# Reshaping a minibinder against a helix-turn-helix regulator

Our target is a helix-turn-helix transcriptional regulator from Sphingobacteriaceae, possibly just one domain of it: MAKKSIPADKEDEELLRRFAARVKALRKAQGFPDYEDFANARGLNRSQYGRYERGVSDIRLTTLLKVIRGLGVTPAEFFSEGFDAPG

Our starting binder has 92 residues: SNERRRREEEEEEEEEENEEETPEEIAEAGIELLTELKAFIRRLAASGSASPSQIEMLKSFFRYIQRRLAYELEEAEEEMEEELRRRRLLLQ

Computed backbone of the complex, before any changes:
């Protein structure tokens, strides 16, 4: 219970990093330079959200959906940018 | 001391347990995410303007969400079984 950051494999690590980068970009575009302020404003658990935005833990699906909705975008808009080949 | 660290760990566990998710809530979120992502991937492929690497990355996210759904449902079922076992012990 104390250690919950368990990426399944290297493929998942890359996916989580990409997801985190997209979330951070959209958060900043909404005028939230501080991730804690964003989490608070959207009713998200700050500790869990912080780990998600750093790409270091698997993400609960209900939290994932809440984050996308909190960013004010559709899943299509969320996935439309930032998911090209690794740089 | 060990007791203080243990209490801090227990407090973190309680905070995480305060948002218990039902199997139905987990399934609803997973189905919505999978349905929306699948539809988007199909539109991108049909458009002819998306790079192959973008489509493959998005398919990898689709598979990741599928694995998460299976894992989270199994975890939630195990938690429900443990809770029922505890309730039976309390009623003895």
């Amino acid at each position: 219970m104390a250690k919950k950051s368990i990426p399944a494999d290297k493929e998942d690590e890359e996916l989580l990093r990409r997801f985190a980068a997209r979330v951070k970009a959209l958060r900043k575009a909404q005028g939230f330079p501080d991730y804690e302020d964003f989490a608070n404003a959207r009713g998200l658990n700050r500790s869990q959200y912080g780990r998600y935005e750093r790409g270091v833990s698997d993400i609960r699906l209900t939290t994932l959906l809440k984050v996308i909705r909190g960013l004010g975008v559709t899943p299509a808009e969320f996935f439309s940018e930032g998911f090209d080949a690794p740089g | 001391s060990n007791e203080r660290r243990r209490r801090e760990e227990e407090e973190e566990e309680e905070e995480e347990e305060n948002e218990e998710e039902t199997p139905e809530e987990i399934a609803e979120a997973g189905i919505e995410l999978l349905t929306e992502l699948k539809a988007f991937i199909r539109r991108l492929a049909a458009s002819g303007s998306a790079s192959p690497s973008q489509i493959e990355m998005l398919k990898s996210f689709f598979r990741y969400i599928q694995r998460r759904l299976a894992y989270e449902l199994e975890e939630a079922e195990e938690e429900m079984e443990e809770e029922l076992r505890r309730r039976r012990l309390l009623l003895q």

The binder's second and third helices lie across a hydrophobic target surface that includes Leu15, Leu61, Leu65, Phe79 and Phe83. Around it sit the target's charged Glu11, Asp12, Asp58, Arg60 and Asp84.

Every structure and binding outcome here is predicted, and none is measured. Each variant is built on and compared with the reference, our best design so far, and its swaps are dropped unless it takes over that role. All swaps are in the binder.

## Glutamate 21 to tyrosine, alanine 29 to glycine, tyrosine 64 to phenylalanine, glutamate 72 to aspartate

Loop residue Glu21 hydrogen-bonds to target Thr62, while Ala29 and Glu72 touch target Leu61. Tyr64 hydrogen-bonds to target Asp58 and the Ile59 backbone.

Under these swaps, predicted binding is worse. Tyr21 and Phe64 keep some packing but lose those hydrogen bonds, Gly29 barely reaches the target, and Asp72 holds its contacts. Several losses may add up.

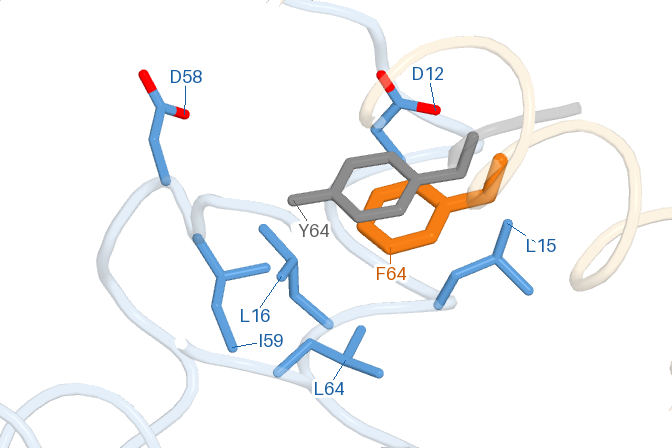
Tyrosine 64 to phenylalanine near target Asp12, Leu15 and Asp58, with the old side chain gray, the new one orange and target residues blue. In every panel, a dashed line is a polar contact in that particular model; only those that persist from model to model count as bonds in the text.

## Glutamate 32 to aspartate, tyrosine 64 to leucine

Glu32 lies against target Leu65 and pairs with target Arg69. Besides hydrogen-bonding, Tyr64 covers target Asp12, Leu15 and Leu16.

The pair makes for a worse predicted binder. Asp32 keeps the salt bridge but misses target Leu65, and Leu64 gives up target Leu16 and the hydrogen bonds. Shorter reach may be the cost.

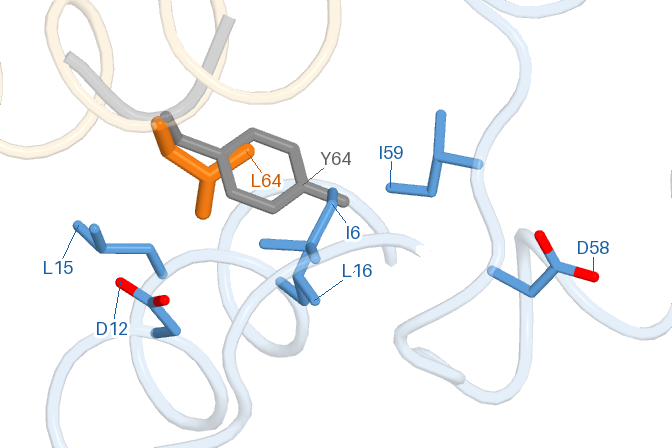
Tyrosine 64 to leucine near target Asp12, Leu15 and Leu16.

## Glutamate 21 to tyrosine, leucine 69 to serine

Glu21 bonds to target Thr62, and Leu69, on the third helix, rests on target Leu61.

The model says these swaps weaken the interface. Tyr21 leans on target Arg60 and Thr62 without a hydrogen bond, and Ser69 only grazes Leu61. A small polar group probably covers that leucine poorly.

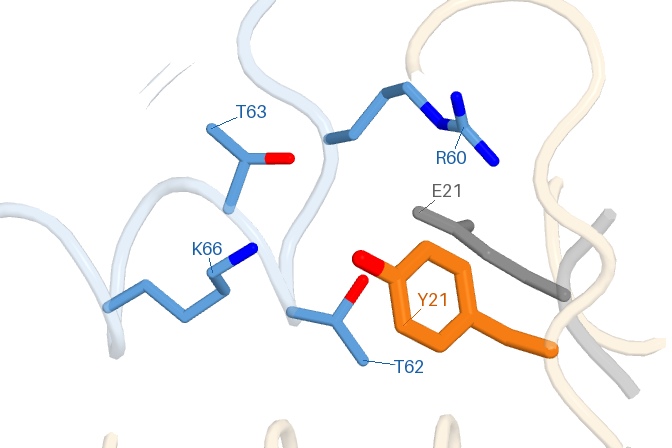
Glutamate 21 to tyrosine near target Arg60 and Thr62.

## Leucine 33 to isoleucine, arginine 43 to tyrosine, leucine 58 to phenylalanine, serine 60 to aspartate

Leu33 sits among target Leu61, Leu64 and Leu65, and Arg43 brushes target Ala76. Leu58 touches target Phe79 and Phe83, and Ser60 hydrogen-bonds to target Glu11.

Of the two designs, the better predicted binder is the reference. The pose shifts: Ile33 trades target Leu61 for Phe79, Phe58 loses target Phe83, and Tyr43 finds no steady partner. Asp60 loses its hydrogen bond and may repel the acidic Glu11.

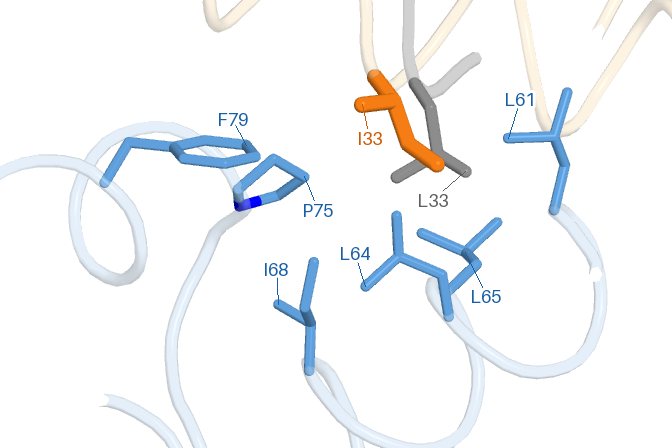
Leucine 33 to isoleucine among target Leu61, Leu64, Leu65 and Phe79.

## Methionine 57 to phenylalanine, tyrosine 64 to methionine

Met57 touches target Phe83, while Tyr64 bonds to target Asp58 and Ile59.

These swaps leave predicted binding about unchanged. Phe57 spreads onto target Leu15, Arg18 and Ala85, while Met64 keeps the tyrosine's packing without its hydrogen bonds. Gains and losses may cancel.

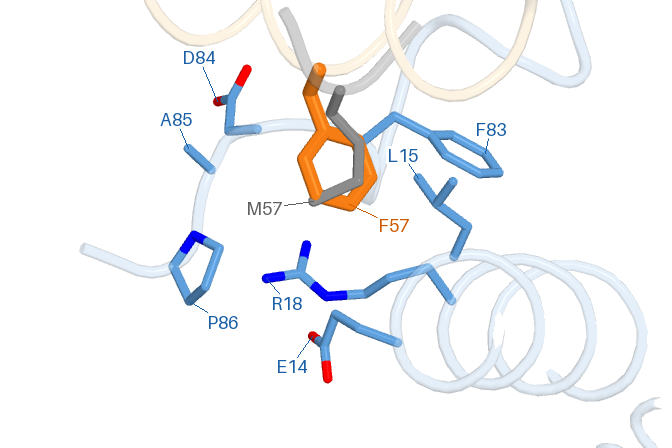
Methionine 57 to phenylalanine near target Leu15, Arg18, Phe83 and Ala85.

## Phenylalanine 40 to tyrosine, arginine 43 to isoleucine

On the second helix, Phe40 covers target Ala76, Phe79 and Ser80, and Arg43 skims Ala76.

Under these swaps, predicted binding is essentially unaffected. Tyr40 covers the same residues and Ile43 makes no lasting contact, so there seems to be room for the hydroxyl but no use for it.

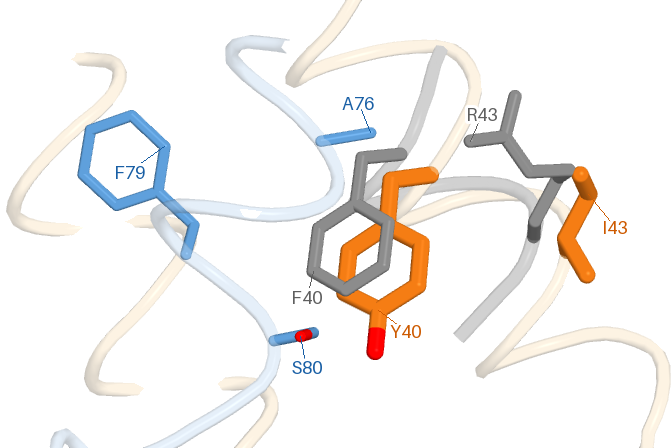
Phenylalanine 40 to tyrosine and arginine 43 to isoleucine, with target Ala76, Phe79 and Ser80.

## Glutamate 25 to leucine, tyrosine 64 to arginine

Glu25 hardly reaches target Thr62, and Tyr64 touches both target Asp12 and Asp58.

The pair makes for a roughly unchanged binder in the prediction. Leu25 stays peripheral. Arg64 forms a salt bridge with target Asp12, perhaps offsetting the tyrosine's lost packing and hydrogen bonds.

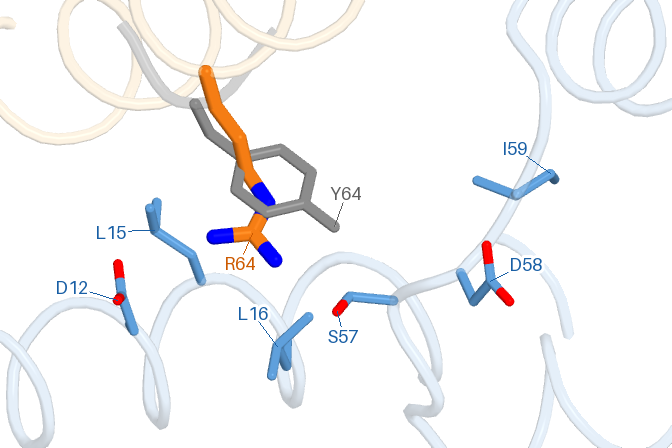
Tyrosine 64 to arginine near target Asp12, Leu15 and Asp58.

## Glutamate 21 to serine, glutamate 32 to aspartate, serine 60 to glutamate, isoleucine 65 to glutamate

Glu21, Glu32, Ser60 and Ile65 contact target Thr62, Arg69, Glu11 and Leu61, respectively.

The model says this set greatly weakens the interface, and it cannot place the binder reliably. With no new contacts to read, we can only suspect the added acids, one facing target Glu11 and one against a hydrophobic leucine.

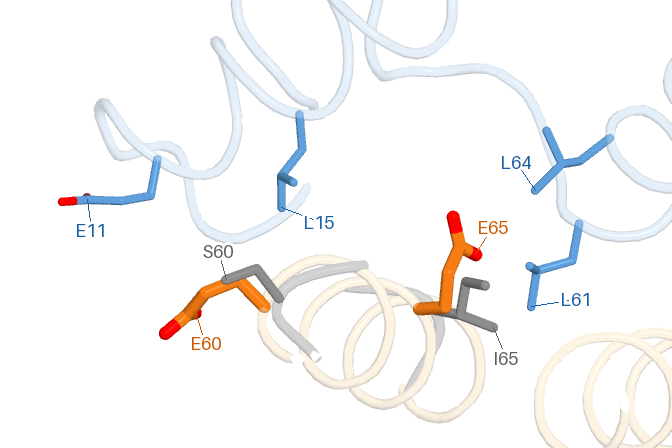
Serine 60 to glutamate and isoleucine 65 to glutamate, with target Glu11, Leu15, Leu61 and Leu64.

## Phenylalanine 40 to leucine, methionine 57 to isoleucine

Phe40 lies over target Ala76, Phe79 and Ser80, and Met57 meets target Phe83.

Of the two designs, the better predicted binder is the variant, so both swaps enter the reference. Leu40 keeps the ring's partners, and Ile57 adds target Arg18 and Asp84. Nearby, binder Glu36 gains a hydrogen bond to the target's Ala76 backbone. These compact side chains may seat the helices better, though we cannot separate their effects.

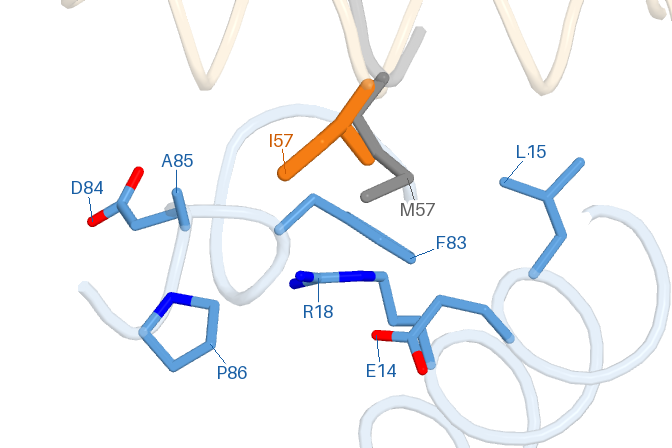
Methionine 57 to isoleucine near target Arg18, Phe83 and Asp84.

## Isoleucine 26 to glutamine, leucine 33 to serine, glutamine 54 to tyrosine, tyrosine 64 to arginine

Ile26 grazes target Thr62, and Leu33 nestles among target Leu61, Leu64, Leu65 and Pro75. Gln54 bonds to the target's Ser80 backbone, and Tyr64 to target Asp58.

These swaps sharply weaken predicted binding, leaving no trustworthy pose. Arg64 was tolerated earlier, so a likelier suspect is Ser33, which would leave a hydrophobic hollow unfilled.

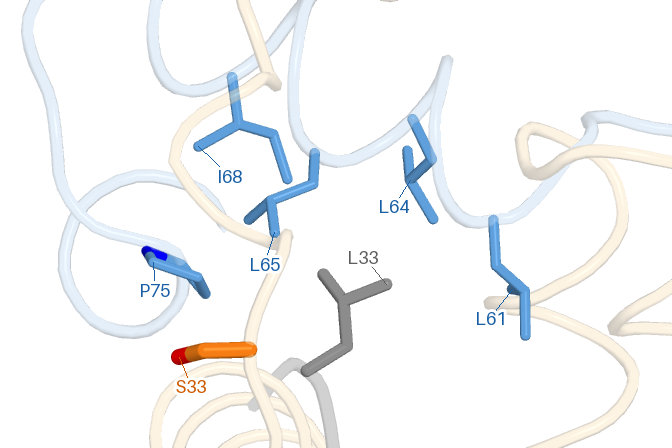
Leucine 33 to serine, laid onto the earlier design's pose, among target Leu61, Leu64, Leu65 and Pro75.

## Glutamate 25 to leucine, glutamate 36 to glutamine, glutamine 54 to lysine, tyrosine 64 to arginine

Glu25 skims target Thr62. Glu36 and Gln54 bond to the target backbone at Ala76 and Ser80, and Tyr64 bonds to target Asp58.

Under these swaps, predicted binding is better, and all four pass into the reference. Leu25 remains marginal, while Gln36 and Lys54 keep the backbone bonds. Lys54 also touches target Phe83 and pairs with Asp84, and Arg64 now bridges target Asp12 and Asp58.

Positive charge plausibly suits this acidic rim. Leu25 and Arg64 together were neutral before, which hints at a role for Gln36 or Lys54, although the background has changed.

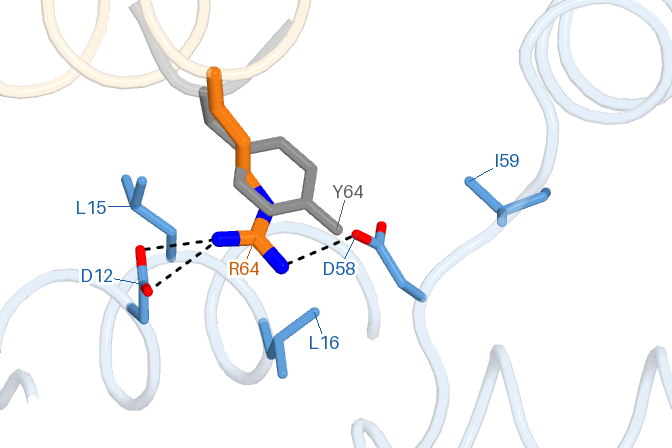
Tyrosine 64 to arginine near target Asp12, Leu15 and Asp58.

## Arginine 43 to glutamate, tyrosine 71 to phenylalanine

Neither Arg43 nor Tyr71 has a steady partner on the target.

The pair makes for a binder predicted to be much the same. Both new residues also stay clear, which probably explains why even a charge reversal passes unnoticed.

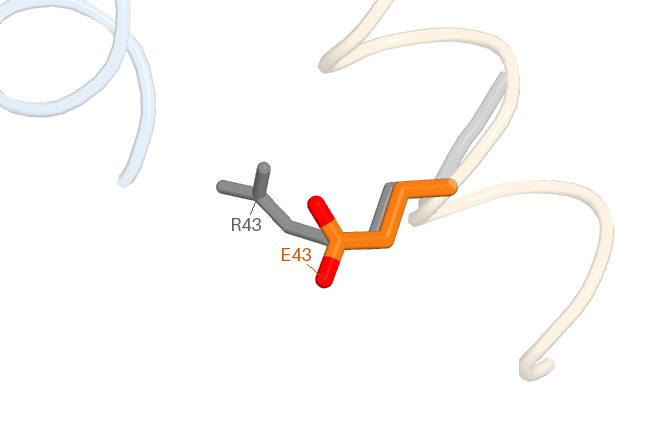
Arginine 43 to glutamate, with no target residue close enough to draw.

## Phenylalanine 61 to lysine, arginine 64 to lysine

Phe61 sits among target Leu15, Phe19, Phe79 and Phe83, and Arg64 spans target Asp12 and Asp58.

The model says these swaps weaken the interface. The pose moves, Lys61 retains only target Phe79, and Lys64 loses target Asp58. A charge probably fits the aromatic pocket badly, and lysine lacks arginine's broad bonding head.

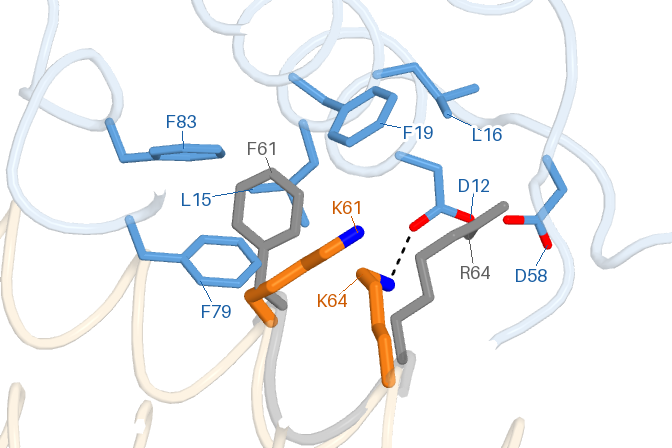
Phenylalanine 61 to lysine and arginine 64 to lysine, with target Asp12, Phe19, Asp58 and Phe79.

## Leucine 37 to phenylalanine, leucine 40 to phenylalanine

Both leucines rest on target Phe79, and Leu40 also meets target Ser80.

Of the two designs, neither is clearly the better predicted binder. The rings keep the same partners as the pose adjusts, so this patch seems to accept extra bulk without rewarding it.

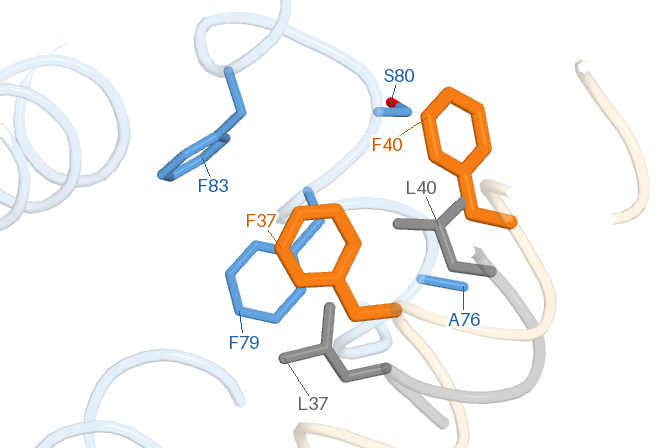
Leucines 37 and 40 to phenylalanine, near target Phe79 and Ser80.

## Leucine 69 to tyrosine, glutamate 72 to tyrosine

Both residues touch target Leu61. Glu72 also bonds to its backbone and lies against target Arg60.

These swaps greatly weaken predicted binding. Tyr69 still reaches target Leu61, but Tyr72 barely engages, the pose shifts, and binder Glu75 loses its salt bridge to target Arg60. The carboxylate at 72 may be an anchor that a ring cannot replace.

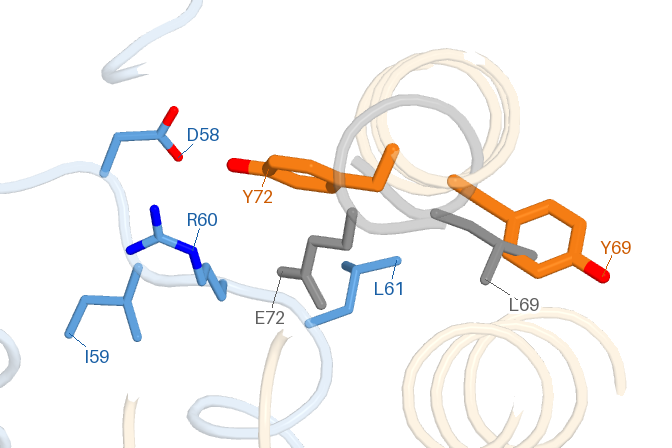
Leucine 69 and glutamate 72 to tyrosine, near target Asp58, Arg60 and Leu61.

## Arginine 68 to glutamine, arginine 87 to leucine

Arg68 pairs with target Asp58 and touches Leu61, but sits near the like charge of target Arg60. Arg87 has no stable contact.

Under these swaps, predicted binding is about level. Gln68 bonds to the target's Ile59 backbone, and Leu87 stays away. Binder Glu72 now pairs with target Arg60, while Glu21 leaves target Thr62. Relieved repulsion may balance the lost contacts.

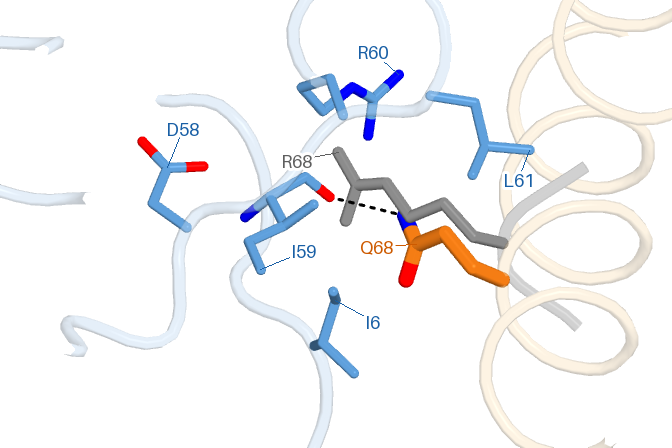
Arginine 68 to glutamine near target Asp58, Ile59, Arg60 and Leu61.

## Serine 53 to leucine, leucine 69 to isoleucine

Ser53 brushes target Ala85, and Leu69 rests on target Leu61.

The pair makes for a nearly unchanged predicted binder. Leu53 merely skims the target's tail, and Ile69 keeps its leucine contact, apparently an even exchange of hydrophobic groups.

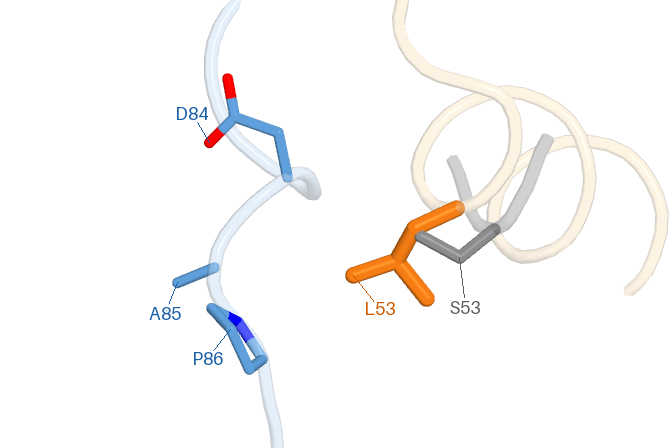
Serine 53 to leucine near target Asp84, Ala85 and Pro86.

## Glutamate 21 to aspartate, arginine 64 to histidine, arginine 68 to phenylalanine, glutamate 72 to lysine

Glu21 engages target Arg60 and Thr62, both arginines pair with target Asp58, and Glu72 bonds to the target's Leu61 backbone.

The model says this set severely weakens the interface. Asp21 keeps only target Arg60, His64 and Phe68 form no salt bridges, and Lys72 has no steady contact, perhaps repelled by Arg60. Dismantling so much charge pairing is the likely cause.

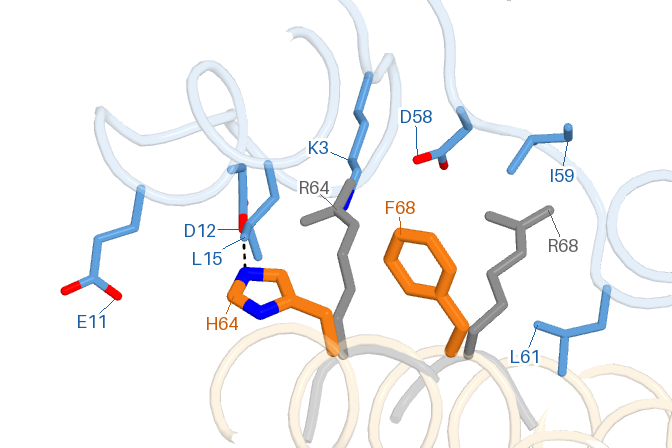
Arginine 64 to histidine and arginine 68 to phenylalanine, near target Asp12, Leu15, Asp58 and Ile59.

## Leucine 25 to phenylalanine, leucine 33 to arginine, arginine 67 to leucine, glutamate 72 to methionine

Leu25 and Arg67 only graze target Thr62 and Asp12. Leu33 fits against target Leu61, Leu64 and Pro75, and Glu72 holds the target's Leu61 backbone.

Of the two designs, the better predicted binder is by far the reference. The variant has no dependable pose. Arg33 would push charge into a hydrophobic hollow, and Met72 lacks the carboxylate, so either could be responsible.

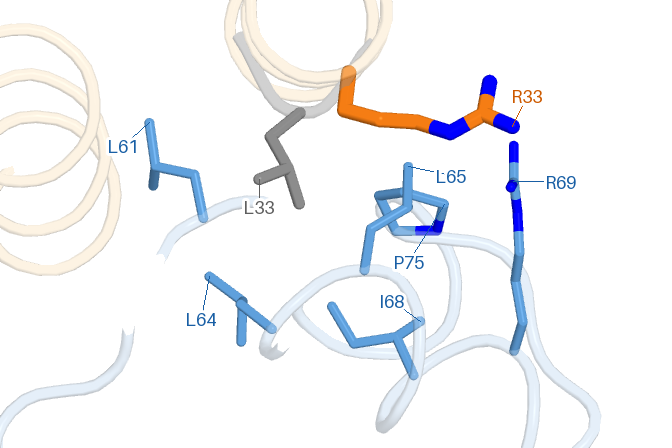
Leucine 33 to arginine, laid onto the earlier design's pose, among target Leu61, Leu64, Leu65 and Pro75.

## The final design and what the target wants

The best design overall carries Leu25, Gln36, Leu40, Lys54, Ile57 and Arg64. It is predicted to bind better than the start, with a confidently modelled interface.

Its sequence is: SNERRRREEEEEEEEEENEEETPELIAEAGIELLTQLKALIRRLAASGSASPSKIEILKSFFRRIQRRLAYELEEAEEEMEEELRRRRLLLQ

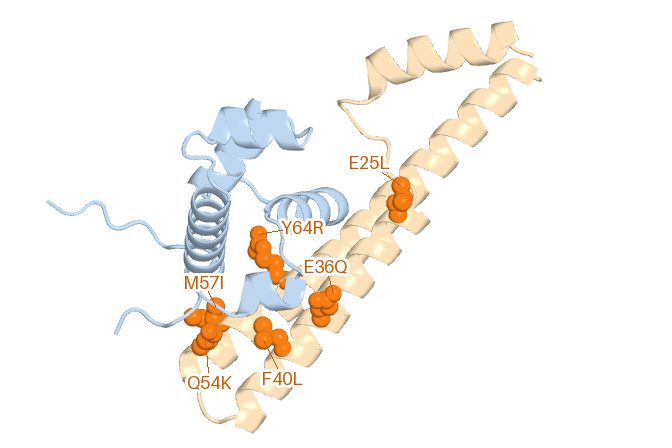
The whole final complex, with the target pale blue, the binder pale orange and side chains that differ from the start as orange spheres.

Because the swaps come in groups, each position's role is an inference. The predictions favor a hydrophobic center: binder Leu33 among the target's leucines, Phe61 in its aromatic pocket, and Leu37, Leu40, Ile57 and Leu58 over target Phe79 and Phe83. Binder position 69 suits leucine or isoleucine against target Leu61.

Around that center, they favor complementary polar groups: binder Lys54 toward target Asp84, Arg64 between target Asp12 and Asp58, and Ser60 beside target Glu11. Binder Glu21 and Glu72 hold the target's loop and helix start from Arg60 to Thr62, and Gln36 bonds to the target's Ala76 backbone. Binder position 68 accepts arginine or glutamine, while 43, 53, 71 and 87 appear tolerant.

The predictions argue against charged or small polar residues in the center, against acids facing target Glu11, and against giving up either glutamate at binder positions 21 and 72.